The target is cell division protein ZapA from Cytophagia.

Target sequence: MSQKLPCNIILGIQALALKVQPEEEFCVRKAAKLVNELVKYYEKKTNQTDPGTVMAMVALDLAMCGIKFDNELDEHLHQTQTKNSELLELINSFSN

Starting antibody Fv, numbered sequentially along each chain: VH: QVQLLQSGAELVRPGSSVKISCKASGYDFDDYAMHWVKQRPGQGLEWIGQIKPYIGNTHYNGNFRDKATLTADKSSSTAYMHLSSLTSEDSAVYFCARMAYDEPYFDYWGQGTLVTVSA VL: DIQMTQSPASLSVSVGETVTITCRASENIQMILIWYQQKQGKSPQLLVYAASILADGVPSRFSGSGSGTQYSLKINSLQSEDFGSYYCQHYAGGDITFGAGTKLEIK

Co-folded model of the target and the binder:
Amino acid sequence: MSQKLPCNIILGIQALALKVQPEEEFCVRKAAKLVNELVKYYEKKTNQTDPGTVMAMVALDLAMCGIKFDNELDEHLHQTQTKNSELLELINSFSN
Amino acid sequence: QVQLLQSGAELVRPGSSVKISCKASGYDFDDYAMHWVKQRPGQGLEWIGQIKPYIGNTHYNGNFRDKATLTADKSSSTAYMHLSSLTSEDSAVYFCARMAYDEPYFDYWGQGTLVTVSA
Amino acid sequence: DIQMTQSPASLSVSVGETVTITCRASENIQMILIWYQQKQGKSPQLLVYAASILADGVPSRFSGSGSGTQYSLKINSLQSEDFGSYYCQHYAGGDITFGAGTKLEIK
Repeated sequence: MSQKLPCNIILGIQALALKVQPEEEFCVRKAAKLVNELVKYYEKKTNQTDPGTVMAMVALDLAMCGIKFDNELDEHLHQTQTKNSELLELINSFSN
Repeated sequence: QVQLLQSGAELVRPGSSVKISCKASGYDFDDYAMHWVKQRPGQGLEWIGQIKPYIGNTHYNGNFRDKATLTADKSSSTAYMHLSSLTSEDSAVYFCARMAYDEPYFDYWGQGTLVTVSA
Repeated sequence: DIQMTQSPASLSVSVGETVTITCRASENIQMILIWYQQKQGKSPQLLVYAASILADGVPSRFSGSGSGTQYSLKINSLQSEDFGSYYCQHYAGGDITFGAGTKLEIK
């Protein structure tokens, strides 16, 4: 806990040089994986390869997911899955 | 078992072209960028460029933009590098290398393909 | 564009010696620095990433260090299998930059 570890990750094309507490490393790496899966998803669905535009879509997706999760009662994993599906459909409309 | 298997050695004449293959197995070819690296005899490593197979997007070292063309065939899990207008400066071993999913290093390398440009 | 200056270009050393290879960047690379080992006639293999983290299976006699613009790879008590070439690497914005390499030869 007292000594941070170097943790270098890539988000899209951007490398980030982080120093993280050991207990946070798993979460940071899991978050990076999720971001990069969303980058690939939006690149493929929208045929957009501009890194800034794709990352903006990813950021919006995650922010909306976080707001909907925070607004819902914390008991509703099923309802969260439904909201994520609706958000995904909204974002997919940009591919046209 | 991740494996990158490159095509065999090439002996070619100046002014001609060559196409090198890198067949990937043991992982989802679409998920990872494929990079290419040049090594002249007794010399260091020189990065050529990369391709994202799932969308075909490429990014090149400026020194190779007019020399190398990268393509990928998702159906065969094979990346290709085409080298044009060959000169003796192009005689080298060429490696394909897979970029780790979200970290800035190559976790797997092909065995290398020797290209010899000789009159 | 970032330039990586690696030194020395070559070393002639004996088994059991300690060696240090350095890599200097033209600007702060924030420990986004990787080391590869390449044995004669083989492909490069990952040795160190994030400047200081050993790849799986790499012996503890290897260590990486540095920050900012100055980085080092140290090999304590060199073994016969450690001879070969060593390269540092940086990544920025989709681009890869290698150091020129250090050839480690048996004396």

All structures and effects on binding described here are computed predictions, not measurements.

## Variant 1

Heavy-chain D31M + light-chain I53F is predicted to bind worse than the starting design, which remains the baseline. In CDR-H1, Asp31 forms a salt bridge with target Lys40, whereas the uncharged methionine only rests against it. In CDR-L2, Phe53 contacts target Pro6 as isoleucine does. The missing charge pair is a plausible cause, although the substitutions are not separated.

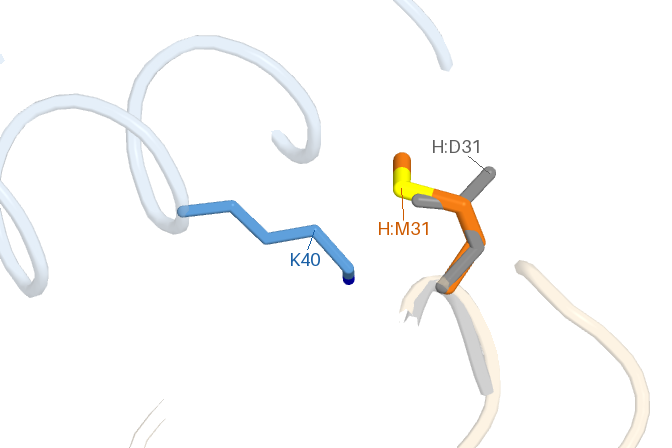
Heavy-chain D31M beside target Lys40, with the old side chain gray, the new one orange and target residues blue. Throughout, dashed lines are the polar contacts of just the one model drawn; the discussion ignores those that don't recur across predictions.

## Variant 2

Light-chain M31G gives a predicted gain and is carried into the baseline. This CDR-L1 position hydrogen-bonds to target Asn8 through its backbone both before and after the substitution. The methionine side chain therefore seems dispensable. Glycine may let the loop settle more easily against the target strand, but the contacts themselves do not explain the gain.

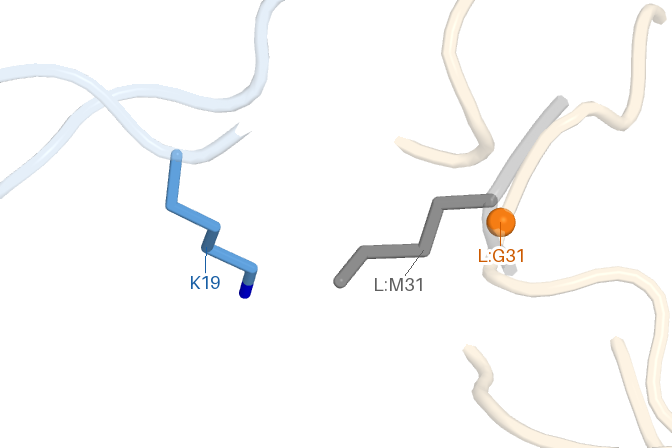
Light-chain M31G, shown with target Lys19.

## Variant 3

With light-chain I53T + Y91F, predicted affinity falls sharply, and the baseline stands. The smaller, polar Thr53 gives up the contact with target Pro6. In CDR-L3, Phe91 still lies against target Ile10, Ile13 and Ala15, but lacks the hydroxyl that bonds tyrosine to the Ile13 backbone. Either loss could matter, and a new contact between light-chain Ala50 and target Asn8 does not compensate.

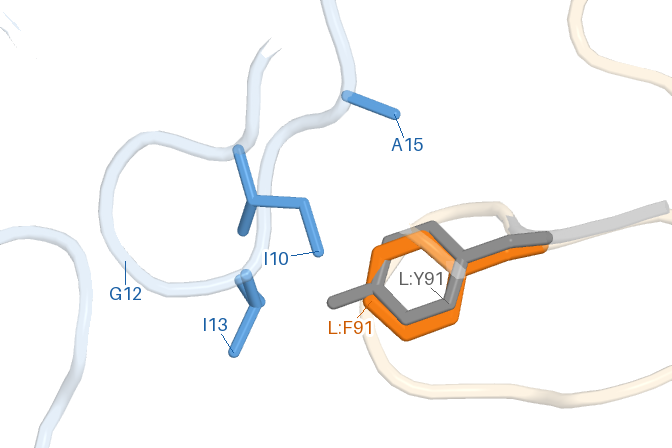
Light-chain Y91F with target Ile10, Gly12, Ile13 and Ala15.

## Variant 4

Light-chain I32F underperforms the baseline in silico by a wide margin and is dropped. In CDR-L1, Ile32 touches target Ala15 and Ala17, and phenylalanine extends this to Asn8 and Leu16. Meanwhile, heavy-chain Tyr101 leaves target Asn36, Pro104 leaves target Asn8, and Asp102 loses its backbone hydrogen bond to target Ile10. The larger ring appears to fit at the expense of CDR-H3.

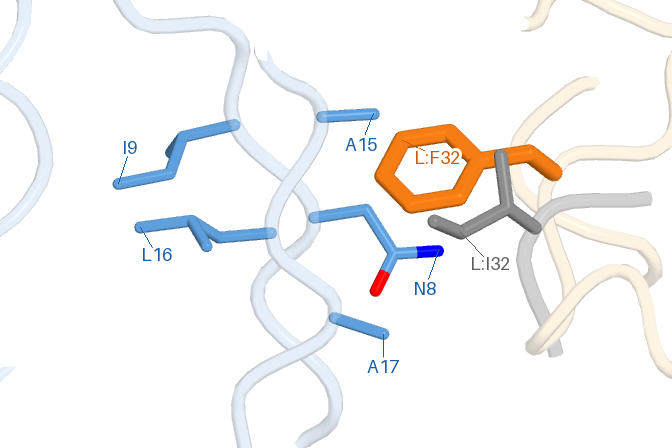
Light-chain I32F with target Asn8, Ile9, Ala15, Leu16 and Ala17.

## Variant 5

For heavy-chain M99R the predicted effect is positive, and Arg99 joins the baseline. Both methionine and arginine only graze target Ile10 from this CDR-H3 position. Nearby, heavy-chain Asp102 gains contact with target Ala32, heavy-chain Pro104 releases target Asn8, and light-chain Ile32 shifts from target Ala15 to Asn8. The benefit is probably indirect, arising from how the loops sit.

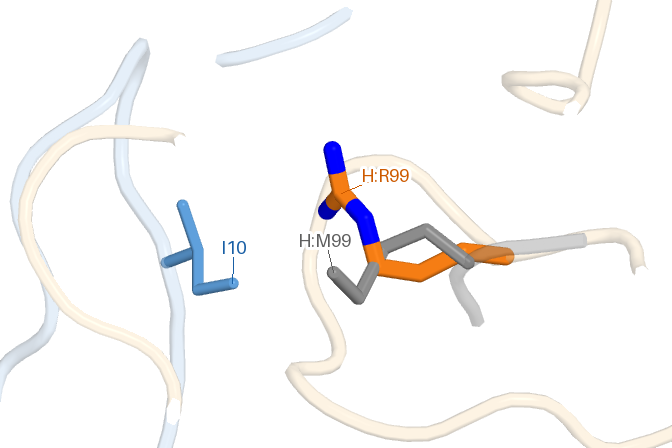
Heavy-chain M99R near target Ile10.

## Variant 6

Heavy-chain Y54L produces a predicted loss, so tyrosine stays. In CDR-H2, Tyr54 lies across helical target residues Lys40, Glu43 and Lys44 and hydrogen-bonds to Glu43. Leucine keeps the lysine contacts, and heavy-chain Ile55 now reaches Lys44, but position 54 no longer engages Glu43. A purely aliphatic side chain seems to do only part of the tyrosine's job.

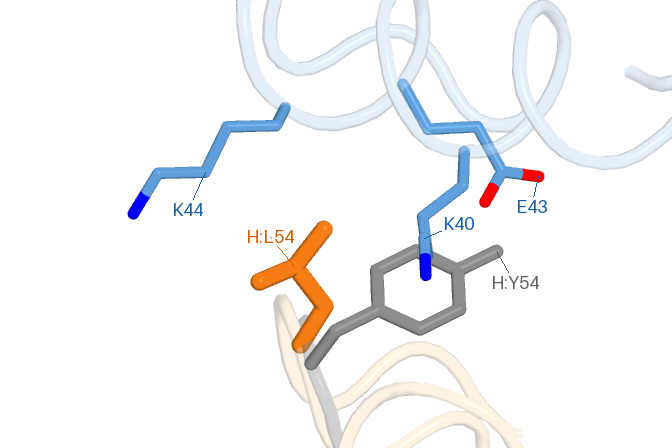
Heavy-chain Y54L with target Lys40, Glu43 and Lys44.

## Variant 7

Heavy-chain E103L + light-chain Q30E is predicted to bind better, and both substitutions enter the baseline. In CDR-H3, Leu103 trades a salt bridge with target Arg29 for glancing contact with Asn8, Ile10 and Arg29. In CDR-L1, Gln30 brushes target Asn8 and Ala17, and Glu30 only Ala17. Light-chain Gly31 also loses its backbone hydrogen bond to Asn8. These contacts do not account for the gain, which cannot be assigned to either substitution alone.

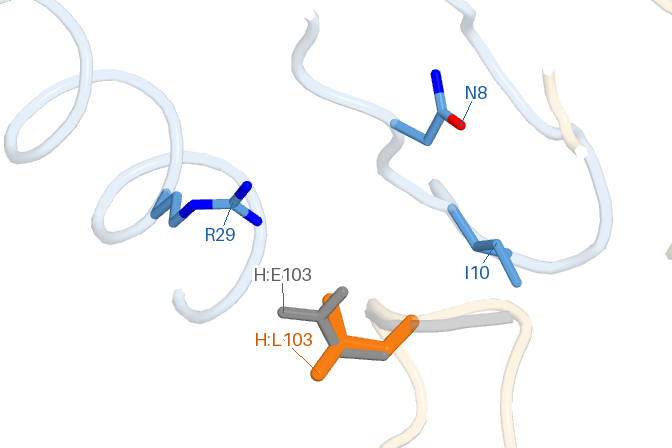
Heavy-chain E103L with target Asn8, Ile10 and Arg29.

## Variant 8

A large predicted loss follows heavy-chain L103W + light-chain G93N, and neither is kept. Where leucine makes only light contact, Trp103 spreads over target Asn8, Ile9, Ala15, Leu16 and Ala17. In CDR-L3, Asn93 presses on target Ile13, which glycine only skims. Contacts with the target strands increase, but heavy-chain Tyr101 and Asp102 release helical target residues Asn36 and Ala32, suggesting that CDR-H3 is displaced.

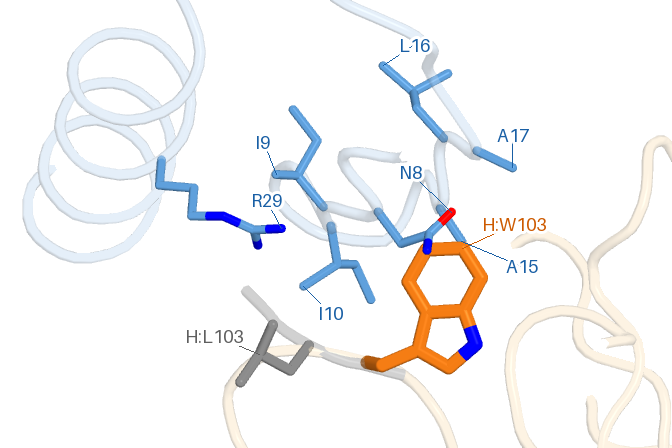
Heavy-chain L103W with target Asn8, Ile9, Ile10, Ala15, Leu16, Ala17 and Arg29.

## Variant 9

Predicted affinity falls with heavy-chain L103E + light-chain E30N, leaving the baseline unchanged. Glu103 restores the salt bridge to target Arg29, and Asn30 brushes target Asn8 as well as Ala17. As in variant 7, the design with that bridge fares worse, perhaps because an exposed ion pair barely repays its desolvation. However, both comparisons also change light-chain position 30, whose negative charge could be what matters.

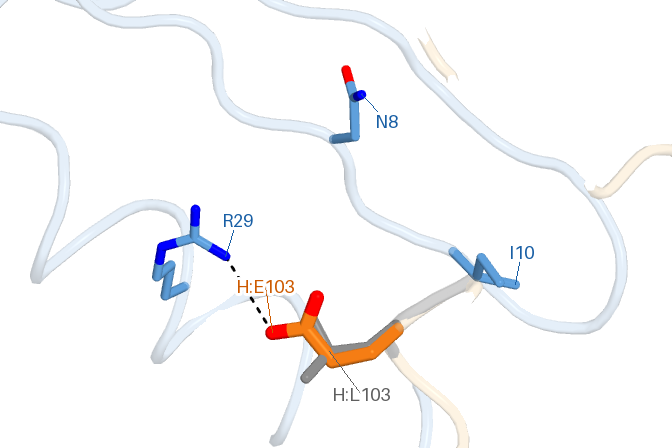
Heavy-chain L103E with target Asn8, Ile10 and Arg29.

## Variant 10

The predicted effect of heavy-chain Y54E is negative, and it is not adopted. Glutamate replaces the tyrosine's broad helix contact and Glu43 hydrogen bond with a salt bridge to target Lys40. Heavy-chain Asp31 loses its own bridge to that lysine, so the ion pair is merely relocated, and heavy-chain Asn57 leaves target Thr49. Together with Y54L, this suggests that the ring and hydroxyl suit the site better than charge or hydrophobicity alone.

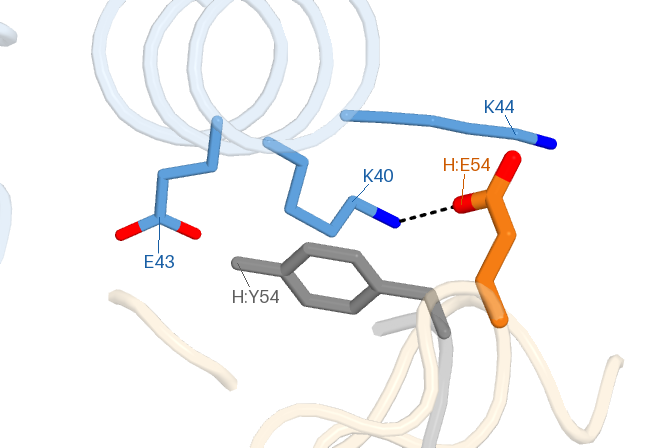
Heavy-chain Y54E with target Lys40, Glu43 and Lys44.

## Variant 11

Heavy-chain Y101L + light-chain G94Y underperforms in silico and is set aside. In CDR-H3, Tyr101 rests on target Asn36, whereas leucine only skims Ile10, Gly12 and Asn36. In CDR-L3, Tyr94 makes firmer contact with target Ile13 than glycine does. Despite added packing on the target strands, light-chain Tyr91 loses its hydrogen bond to Ile13, and heavy-chain Lys52 and Ile55 disengage from target Glu43. Either substitution could drive this rearrangement.

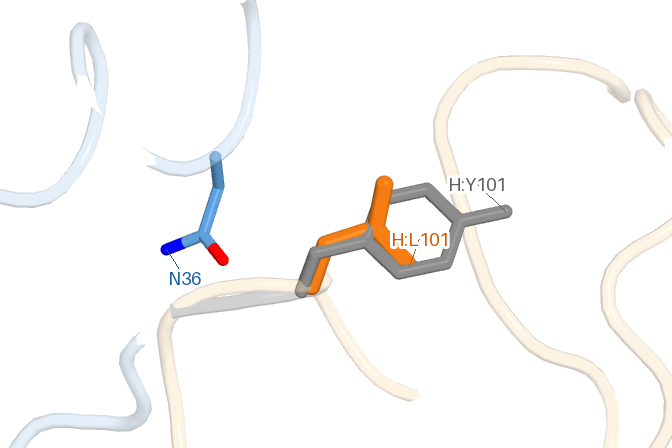
Heavy-chain Y101L beside target Asn36.

## Variant 12

Heavy-chain L103W alone is predicted to bind much worse, so Leu103 is retained. Tryptophan again covers target Asn8, Ile9 and Ala15 through Ala17, far more than leucine reaches. Heavy-chain Tyr101 loses target Asn36, and Asp102 loses its backbone hydrogen bond to target Ile10. The tryptophan is thus sufficient for a loss like that of variant 8, probably because its bulk pulls CDR-H3 out of register.

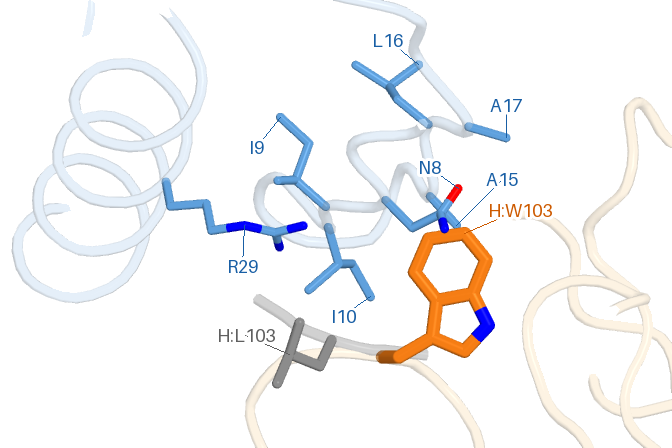
Heavy-chain L103W with target Asn8, Ile9, Ile10, Ala15, Leu16, Ala17 and Arg29.

## Variant 13

Light-chain G93S leaves predicted affinity essentially unchanged, and the baseline keeps glycine. Serine, like glycine, makes only marginal contact with target Ile13, and the other contacts persist. This edge of CDR-L3 appears to tolerate a small polar side chain without benefiting from it.

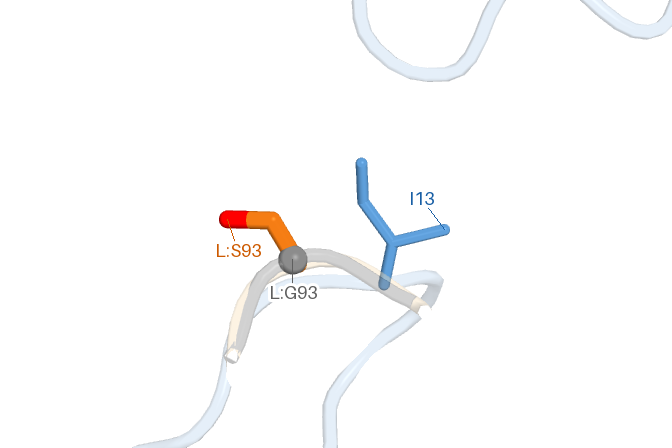
Light-chain G93S near target Ile13.

## Variant 14

For heavy-chain D31L the predicted effect is strongly negative, and aspartate stays. Asp31 pairs with target Lys40 while also lying near the like-charged target Glu37. Leucine would remove both the repulsion and the salt bridge, but the variant has no reliably predicted binding arrangement, so its contacts cannot be read. Consistent with variant 1, the carboxylate seems worth keeping despite Glu37.

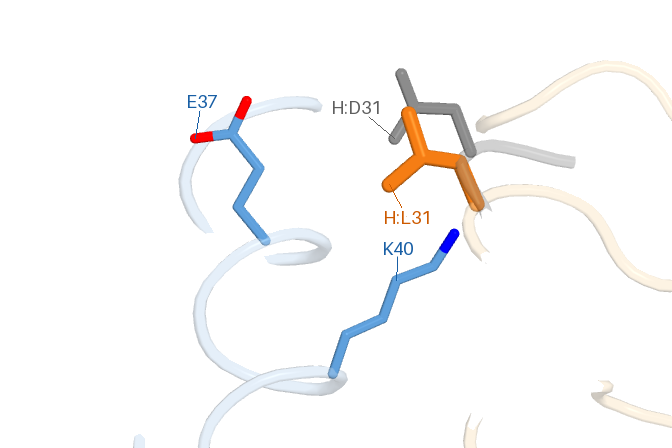
Heavy-chain D31L with target Glu37 and Lys40.

## Variant 15

Heavy-chain Y101H causes a large predicted loss and is discarded. Histidine still contacts target Asn36, and the only contact lost is the backbone hydrogen bond from heavy-chain Asp30 to target Lys40. That hardly explains the size of the effect. Since leucine also appears in a losing variant, the larger tyrosine ring may support the helix better than either replacement.

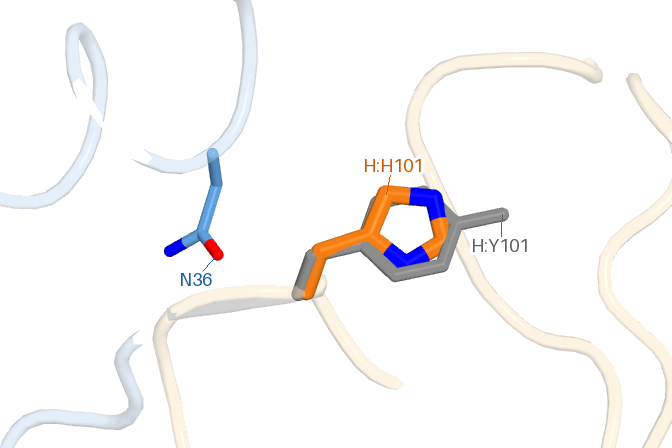
Heavy-chain Y101H beside target Asn36.

## Variant 16

Predicted affinity drops steeply with light-chain A50Y + Y91L, and the baseline holds. In CDR-L2, alanine only brushes target Pro6 and Asn8, whereas Tyr50 bears on Asn8. Leu91 retains just a slight contact with target Ile10, giving up Ala15, Ile13 and the hydrogen bond to the Ile13 backbone. Heavy-chain Asn57 gains a hydrogen bond to target Thr49, but Tyr101 releases target Asn36 and Asp102 loses its backbone bond to target Ile10. Both added bulk and the missing Tyr91 may contribute.

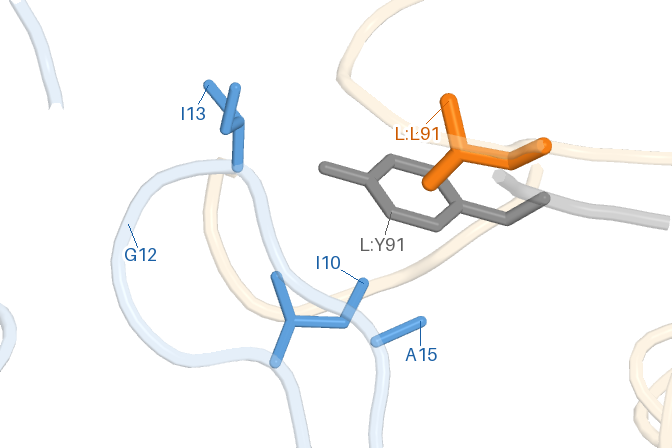
Light-chain Y91L with target Ile10, Gly12, Ile13 and Ala15.

## Variant 17

Heavy-chain K52H + light-chain I32L greatly underperforms in silico and is not carried forward. In the baseline, Lys52 of CDR-H2 forms a salt bridge with target Glu43, and Ile32 sits against target Asn8 and Ala17. The variant cannot be placed on the target with confidence. Histidine is shorter than lysine and mostly neutral, while leucine branches differently from isoleucine, so either could disturb the fit.

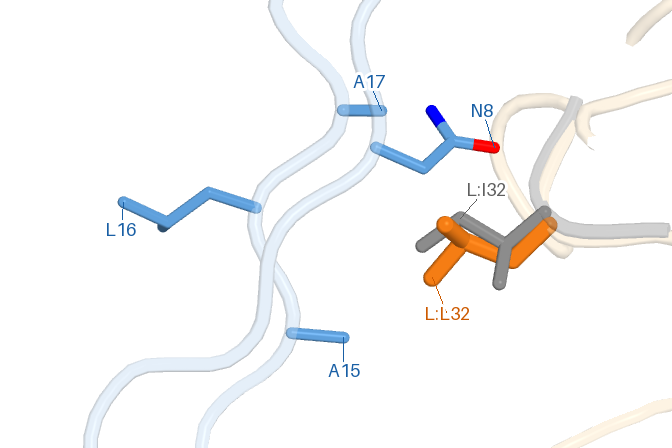
Light-chain I32L, with the variant laid onto the baseline pose, beside target Asn8, Ala15, Leu16 and Ala17.

## Variant 18

Heavy-chain N57T + light-chain A50Y is predicted to bind far worse, and the baseline is retained. In CDR-H2, Thr57 preserves the asparagine's contact with target Thr49, while Tyr50 again presses on target Asn8. As in variant 16, heavy-chain Tyr101 leaves target Asn36 and Asp102 loses its backbone bond to target Ile10. The shared pattern points toward crowding by Tyr50, although A50Y is never tested alone.

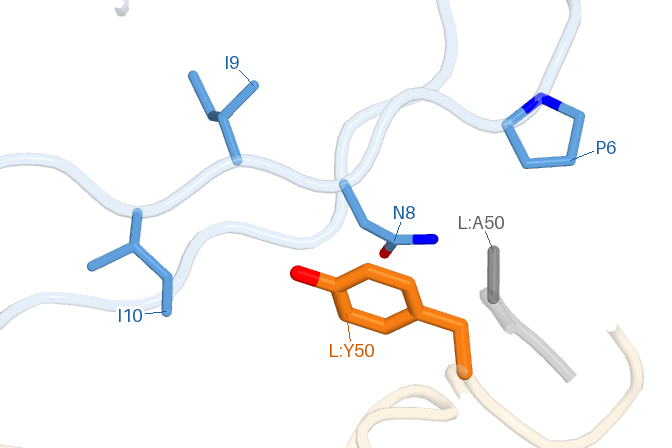
Light-chain A50Y with target Pro6, Asn8, Ile9 and Ile10.

## Final design and target preferences

The best design is variant 7, which carries heavy-chain M99R + E103L and light-chain Q30E + M31G. It is predicted to bind far better than the starting design, and its interface is modelled with confidence.

Final sequence: VH: QVQLLQSGAELVRPGSSVKISCKASGYDFDDYAMHWVKQRPGQGLEWIGQIKPYIGNTHYNGNFRDKATLTADKSSSTAYMHLSSLTSEDSAVYFCARRAYDLPYFDYWGQGTLVTVSA VL: DIQMTQSPASLSVSVGETVTITCRASENIEGILIWYQQKQGKSPQLLVYAASILADGVPSRFSGSGSGTQYSLKINSLQSEDFGSYYCQHYAGGDITFGAGTKLEIK

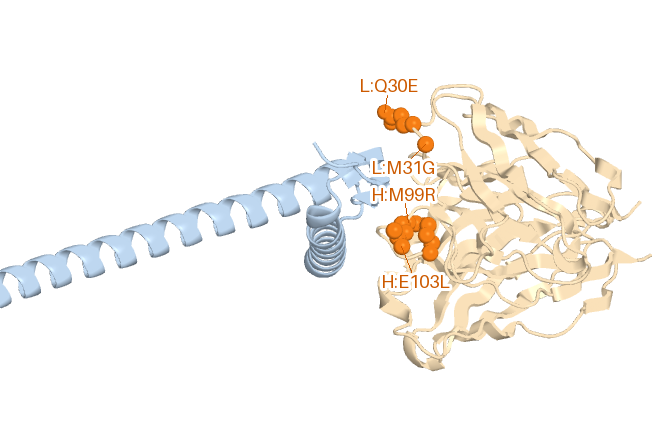
The final complex, with the target pale blue, the binder pale orange and side chains that differ from the start as orange spheres.

Along the target helix, the predictions favor an acidic heavy-chain residue 31 facing Lys40, a tyrosine at 54 spanning Lys40, Glu43 and Lys44, and a tyrosine at 101 against Asn36. Heavy-chain Lys52 pairs with target Glu43, although its contribution is not isolated. Heavy-chain Asp102 links the helix to the strands, contacting target Ala32, forming a salt bridge with Lys33 and bonding backbone to backbone with Ile10.

On the target strands and adjoining loop, the favored designs keep light-chain Tyr91, with its ring over Ile10, Ile13 and Ala15 and its hydroxyl at the Ile13 backbone. They also keep compact hydrophobic light-chain residues, Ile32 against target Asn8 and Ala17 and Ile53 against target Pro6. At the margins, the predictions favor light-chain Gly31, heavy-chain Arg99, and heavy-chain Leu103 together with light-chain Glu30, none of which gains a strong direct contact.

The predictions disfavor removing the charge at heavy-chain 31 or replacing the interface tyrosines. They also disfavor large aromatics near target Asn8, at heavy-chain 103, light-chain 32 and probably light-chain 50, where added local packing repeatedly comes with the loss of CDR-H3 contacts to target Asn36 and Ile10.